Engineer: What is the target?

Analyst: The protein component of bacterial ribonuclease P, the enzyme that trims the 5′ leader from precursor tRNA. The binder is a nanobody.

Engineer: Here is the target: MHNLKTDSDFSFKKENRIKSKNAFQIVYKTGRSVVDSMSVMYVLANDEKNIKIGFAVGKKMGNAVVRNRVKRLMREVFRHRRSELKDSIHIIWVARKKLIAADIYTYDRIFMRLAKRAGILK

And the starting nanobody: QVQLQESGGGLVQAGGSLRLSCAASGRTSGIKLMGWFRQAPGTEREFVAAIIVESGSTYYADSVKGRFTISIDKAKNTVYLQMNSLKPEDTAVYYCAAVVRLGFDNPKIYWGQGTQVTVSS

Structure prediction before any mutation:
Amino acid sequence: MHNLKTDSDFSFKKENRIKSKNAFQIVYKTGRSVVDSMSVMYVLANDEKNIKIGFAVGKKMGNAVVRNRVKRLMREVFRHRRSELKDSIHIIWVARKKLIAADIYTYDRIFMRLAKRAGILK
Amino acid sequence: QVQLQESGGGLVQAGGSLRLSCAASGRTSGIKLMGWFRQAPGTEREFVAAIIVESGSTYYADSVKGRFTISIDKAKNTVYLQMNSLKPEDTAVYYCAAVVRLGFDNPKIYWGQGTQVTVSS
Repeated sequence: MHNLKTDSDFSFKKENRIKSKNAFQIVYKTGRSVVDSMSVMYVLANDEKNIKIGFAVGKKMGNAVVRNRVKRLMREVFRHRRSELKDSIHIIWVARKKLIAADIYTYDRIFMRLAKRAGILK
Repeated sequence: QVQLQESGGGLVQAGGSLRLSCAASGRTSGIKLMGWFRQAPGTEREFVAAIIVESGSTYYADSVKGRFTISIDKAKNTVYLQMNSLKPEDTAVYYCAAVVRLGFDNPKIYWGQGTQVTVSS
């Protein structure tokens, strides 16, 4: 996990972001959810040959510093794992409270377990 | 598997109204949501409005709330966007969208080709 920051295979690009709050809501309202105790993943397929992902951390999770740290770790995992994911998909990854104190290895394990359940691994 | 055909775009003066239509064809039994997005030159496609087919629940972007109304004719698999009090900033290509789920697959979004709406001041 400490190697998640190598640039060539793990960068998080603007094209992978869900741009608007309202586009976020479409995936949230209509996507398939997979859930565990630490997070929720919503998935919506499309015909674009890319992956778009949004990260959601509710205000009840803590102050801005805490929420930004959680989002940063979630982005690191996505950057590391995106080559293992099918394309043509929109993802929202939602943190639950137990994820706050977890280490990066737990973030990675949870992401991959939920991605497998959602059927989005290559 | 689902095709979407928009109509109703055009040129209108500020303060005016337009009604967009989008007819879905193909395997329409799995449509869960229909809606509208728009894209102005140099910007990303943005959400405008959506309706959940089963419940009739509607959702709107803040910028159009109170001015735009989405509705659906379920028998025709056709969604409408009534756009009132149009402003120059509403100028964009408007895209119909449908989210379809068949069986146990992940739901998938489909797009129309788009219809131009131009609002002159």

Where do they meet?

Analyst: The target site spans a helix carrying Ile26, Lys29 and Thr30, strand residues Arg32 and Val43 to Ala45, and loop residues Asn46 and Asp47. The nanobody engages it mainly through CDR3, and its numbering is simply sequential. All structures and outcomes here are model predictions, unverified by experiment.

Engineer: The first mutant changes asparagine 106 to leucine in CDR3. How does it fare?

Analyst: It is expected to enhance affinity, and becomes the parent sequence. Asn106 hydrogen-bonds to target Arg32 and the Ala118 backbone while touching Val43. Leucine gives up those bonds and packs against Arg32, Val43 and Ala45, and binder Phe104 gains a backbone hydrogen bond to Arg32. This largely nonpolar patch probably suits a hydrocarbon side chain.

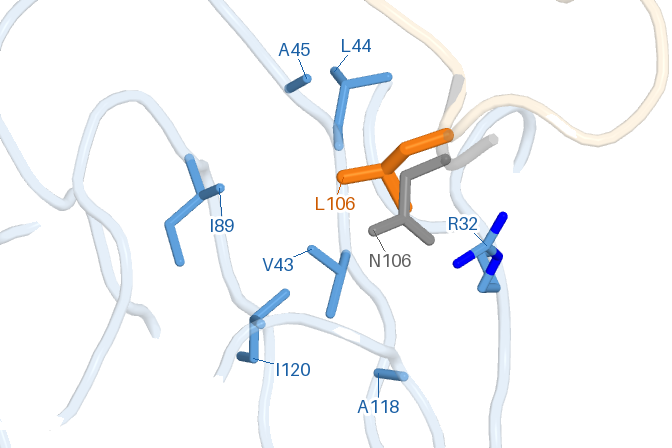
Asparagine 106 to leucine near target Arg32, Val43 and Ala45, with the old side chain gray, the new one orange and target residues blue. These views use one predicted model apiece and draw its polar contacts as dashes; the text follows the consensus of the predictions, so the two can differ.

Engineer: What about leucine 106 to methionine with isoleucine 109 to lysine?

Analyst: That ranks far lower, with no reliable binding pose. In the parent, Leu106 covers that patch, while Ile109 touches target Asn46 and pairs backbones with Ala45. A charge beside that pairing may be costly, but either substitution could be responsible.

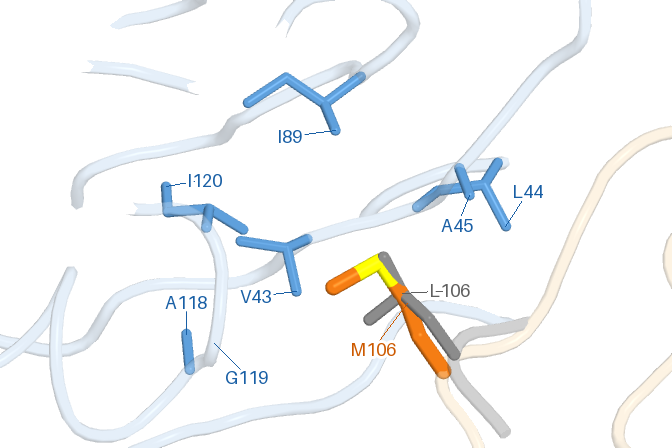
Leucine 106 to methionine near target Val43, Ala45 and Ile120.

Engineer: And tyrosine 59 to tryptophan in CDR2, plus proline 107 to leucine in CDR3?

Analyst: The predicted effect is strongly negative, and the model cannot place the nanobody with confidence. Tyr59 only grazes target Lys29, whereas Pro107 rests on Thr30 and Gly31 and makes a backbone hydrogen bond with Ala45. Losing proline's rigidity is a plausible cause, though tryptophan may contribute.

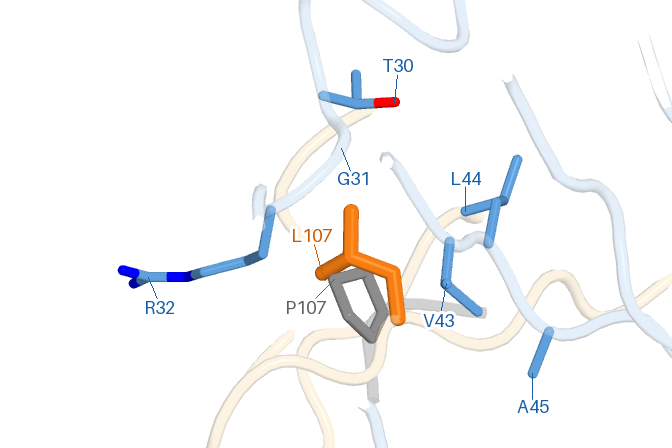
Proline 107 to leucine near target Thr30, Gly31 and Ala45.

Engineer: Suppose we change isoleucine 52 to leucine in CDR2 and valine 99 to isoleucine in CDR3.

Analyst: The ranking is about the same, so the parent stays. Position 52 shifts its light touch from target Lys29 to Thr30. Position 99 keeps target Leu44 and trades Thr30 for Val27. New contacts appear elsewhere, including a salt bridge from binder Glu44 to target Arg17, without net benefit.

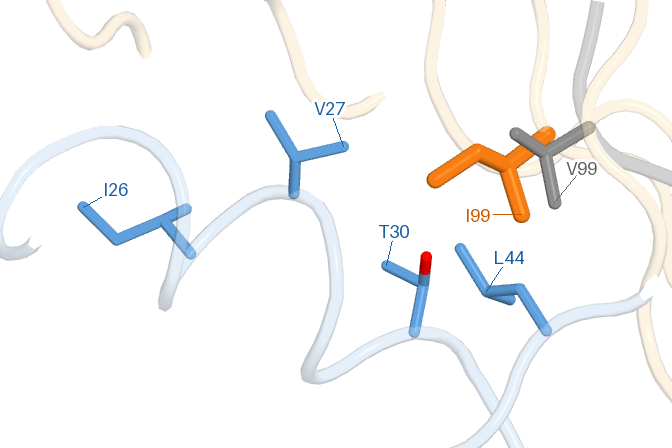
Valine 99 to isoleucine near target Val27, Thr30 and Leu44.

Engineer: How about leucine 33 to tyrosine in CDR1, with phenylalanine 104 to asparagine in CDR3?

Analyst: This mutant outperforms the parent in silico and replaces it. Tyr33 lies against target Ile26 and Thr30, as leucine does, and Asn104 preserves the backbone bond to Arg32. Binder Val99 and Ile109 now reach Ile26, and Tyr59 settles against Lys29. The fit around the helix seems closer, but neither substitution can take sole credit.

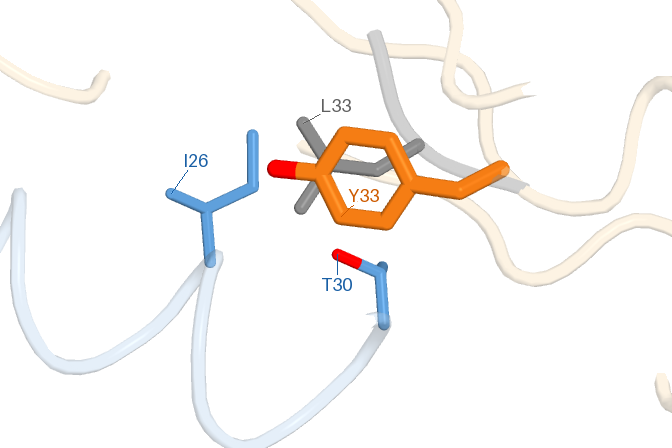
Leucine 33 to tyrosine beside target Ile26 and Thr30.

Engineer: What follows from aspartate 105 to alanine and isoleucine 109 to valine, both in CDR3?

Analyst: They are expected to reduce affinity sharply, and no dependable pose emerges. Asp105 only brushes target Arg32, though their opposite charges may attract. Ile109 contacts target Ile26, Leu44 and Asn46, a spread that the shorter valine might not cover.

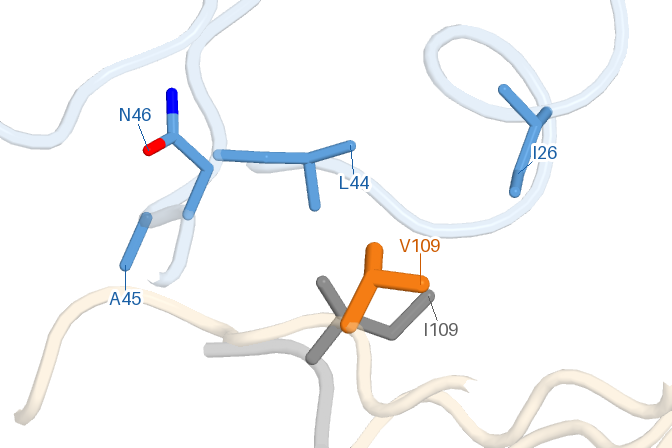
Isoleucine 109 to valine near target Ile26, Leu44 and Asn46.

Engineer: Consider leucine 106 to arginine together with lysine 108 to arginine.

Analyst: The pair underperforms badly in silico, leaving the pose uncertain. Lys108 lies along target Ala45 and Asn46 and forms a salt bridge with Asp47, which arginine could in principle keep. Arg106 looks more suspect, since it would bring positive charge to a nonpolar patch beside target Arg32.

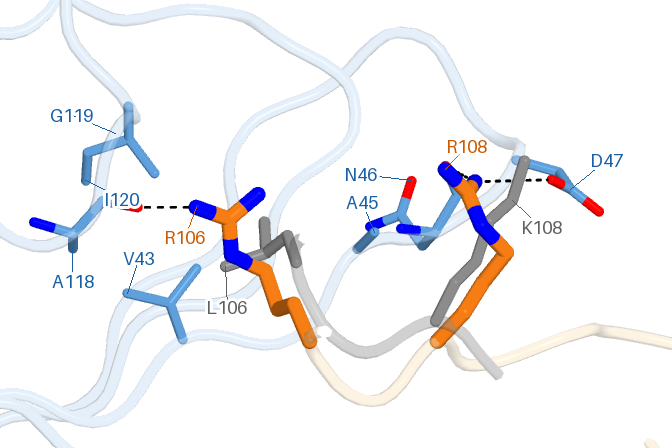
Leucine 106 to arginine and lysine 108 to arginine near target Val43, Ala45 and Asp47.

Engineer: And proline 107 to aspartate with isoleucine 109 to phenylalanine?

Analyst: It ranks much lower, without a credible pose. Both original residues pair backbones with target Ala45. Aspartate would put a charge where proline meets target Gly31, and phenylalanine might crowd Ile26 and Leu44. Either could disrupt the pairing.

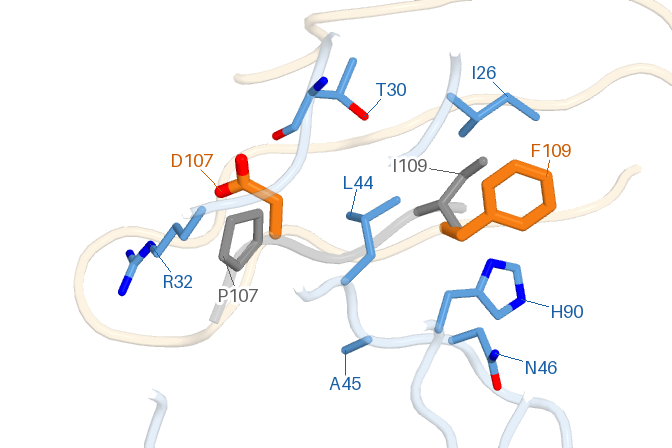
Proline 107 to aspartate and isoleucine 109 to phenylalanine near target Ile26, Leu44 and Ala45.

Engineer: What does tyrosine 59 to alanine do alone?

Analyst: The predicted effect is neutral, and it is not carried forward. Tyrosine's packing on target Lys29 dwindles to a faint touch, and binder Tyr33 loses contact with Ile26. The ring at 59 appears dispensable.

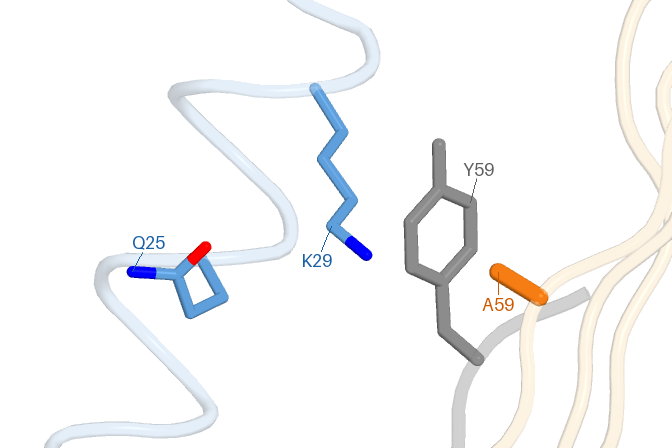
Tyrosine 59 to alanine near target Gln25 and Lys29.

Engineer: How does tyrosine 33 to threonine fare with leucine 106 to tyrosine?

Analyst: It ranks far below the parent. Thr33 keeps target Ile26 and hydrogen-bonds to Thr30. Tyr106 leaves Arg32 but adds Leu44, Ile89, Ile120 and a hydrogen bond to the Gly119 backbone. Meanwhile, binder Lys108 loses target Asn46, and Ile109 loses both Ile26 and its backbone bond with Ala45. The larger ring may displace CDR3, at a cost the new contacts cannot repay, although Thr33 could also matter.

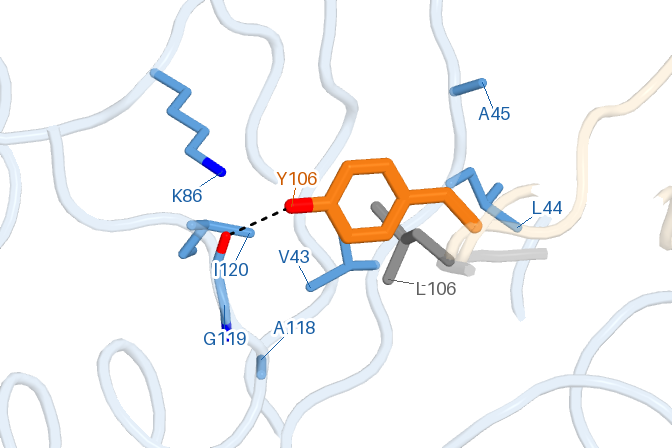
Leucine 106 to tyrosine near target Val43, Ala45, Gly119 and Ile120.

Engineer: What about leucine 106 to phenylalanine and proline 107 to aspartate?

Analyst: Predicted affinity falls steeply, and the model finds no convincing pose. Leucine's fit against target Val43 and Ala45 and proline's against Gly31 are both at stake. Asp107 recurs from an earlier low-ranking mutant, so phenylalanine's own effect is unclear.

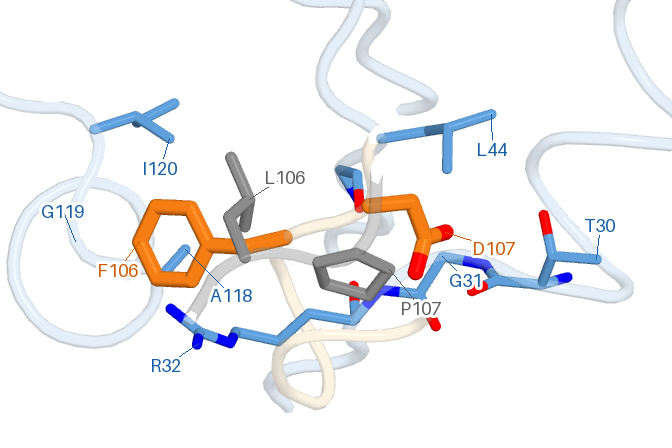
Leucine 106 to phenylalanine and proline 107 to aspartate, laid onto the parent's pose near target Gly31, Arg32 and Val43.

Engineer: And proline 107 to phenylalanine with isoleucine 109 to valine?

Analyst: The mutant greatly underperforms in silico, with no trustworthy placement. Phenylalanine may be too bulky against target Gly31, while valine offers less surface to Ile26 and Leu44. Their effects cannot be separated.

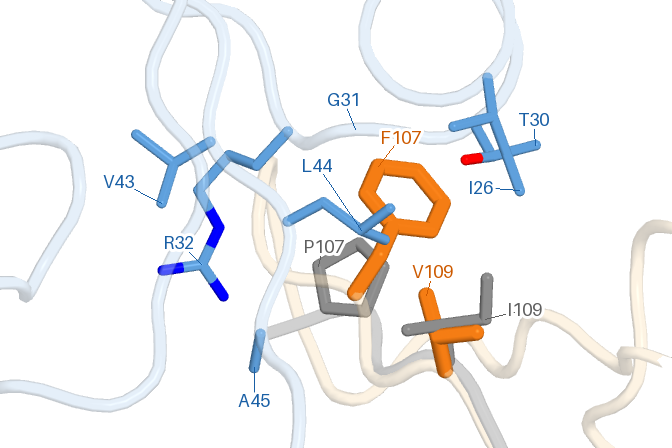
Proline 107 to phenylalanine and isoleucine 109 to valine, laid onto the parent's pose near target Ile26, Gly31 and Ala45.

Engineer: Take valine 53 to tryptophan in CDR2, with isoleucine 109 to methionine.

Analyst: The predicted effect is positive, making this the parent sequence. Neither residue at 53 holds a steady target contact. Met109 keeps target Ile26 and the Ala45 backbone bond but releases Leu44 and Asn46. Binder Val99 loses Ile26, and binder Lys32 gains a hydrogen bond to the target's Thr30 backbone. Methionine's flexibility might help, but the contacts do not clearly explain the gain.

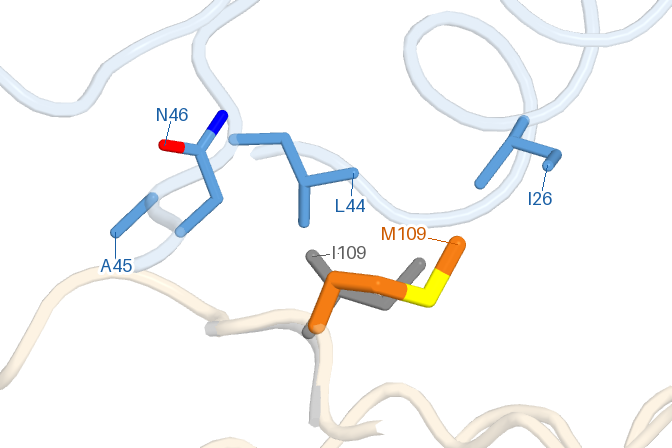
Isoleucine 109 to methionine near target Ile26, Leu44 and Ala45.

Engineer: What happens with tyrosine 33 to glutamate?

Analyst: A large reduction in affinity is expected, and the pose becomes unreliable. This substitution stands alone, so the effect belongs to position 33. Tyrosine covers target Ile26 and Thr30, and glutamate would probably lose that packing while burying a charge.

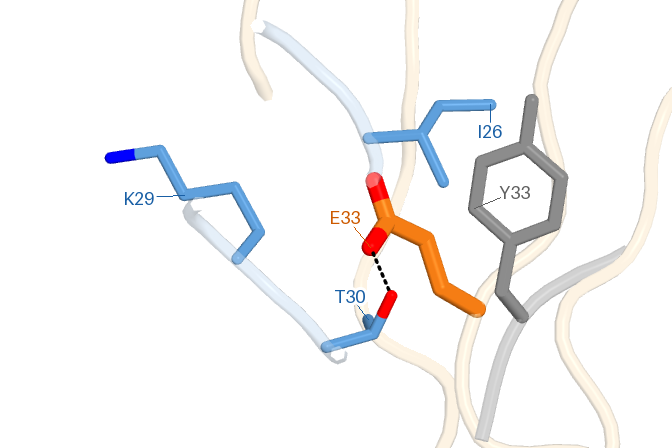
Tyrosine 33 to glutamate near target Ile26, Lys29 and Thr30.

Engineer: And lysine 32 to leucine in CDR1, plus proline 107 to serine?

Analyst: That ranks much lower, and no pose is well supported. Leucine's side chain cannot hydrogen-bond to the target's Thr30 backbone. Serine lacks the rigid ring that proline sets against target Thr30, Gly31 and Arg32. Either loss could matter.

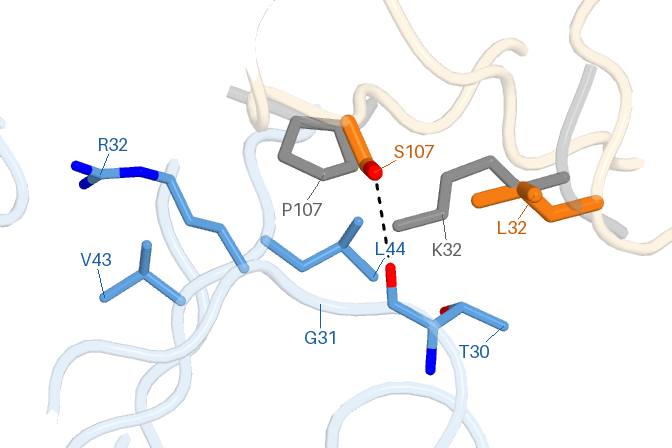
Lysine 32 to leucine and proline 107 to serine near target Thr30, Gly31 and Arg32.

Engineer: What about isoleucine 52 to leucine with tyrosine 59 to alanine?

Analyst: It ranks higher and is kept. Leu52 packs against target Lys29, as isoleucine does, while position 59 loses its slight contact there. Each substitution appears in an earlier neutral mutant, so the benefit may depend on their combination or on the changed parent. The contacts leave this unexplained.

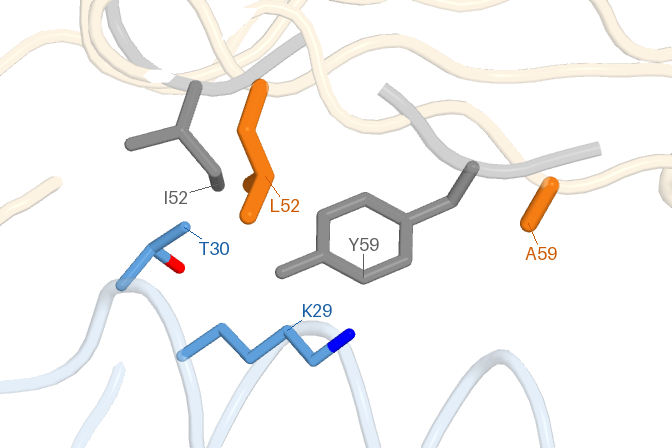
Isoleucine 52 to leucine and tyrosine 59 to alanine near target Lys29 and Thr30.

Engineer: Which design is best overall?

Analyst: That last mutant, which ranks far above the start and has a confidently predicted interface. It carries Tyr33, Leu52, Trp53, Ala59, Asn104, Leu106 and Met109.

Its sequence is: QVQLQESGGGLVQAGGSLRLSCAASGRTSGIKYMGWFRQAPGTEREFVAAILWESGSTAYADSVKGRFTISIDKAKNTVYLQMNSLKPEDTAVYYCAAVVRLGNDLPKMYWGQGTQVTVSS

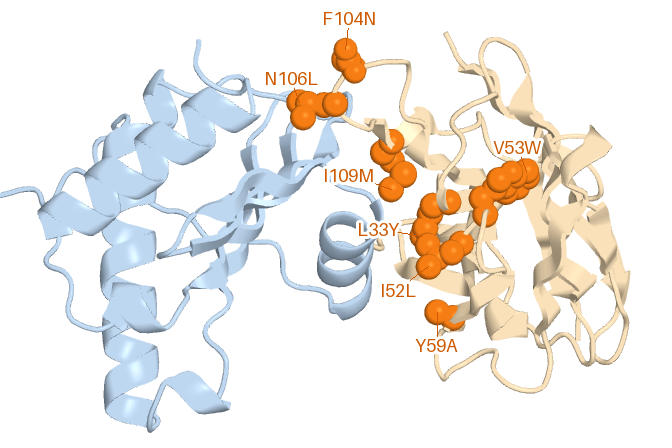
The final complex, with the target pale blue, the binder pale orange and side chains that differ from the start as orange spheres.

Engineer: So what does this target want from a binder?

Analyst: The predictions favor a CDR3 that pairs backbones with target Ala45 through positions 107 and 109. They favor leucine at 106 against target Arg32, Val43 and Ala45, proline at 107, lysine at 108 beside target Asp47, and methionine or isoleucine at 109. On the target helix, they favor a sizeable uncharged residue such as tyrosine at 33 over Ile26 and Thr30, supported by binder Lys32, Leu52 and Val99. Position 59 needs no large side chain.

They argue most directly against glutamate at 33. They also disfavor replacing Pro107, putting arginine or an aromatic ring at 106, and putting lysine, valine or phenylalanine at 109, though that evidence comes entirely from paired substitutions. Extra contacts appear to be a poor trade if they cost the backbone pairing with target Ala45.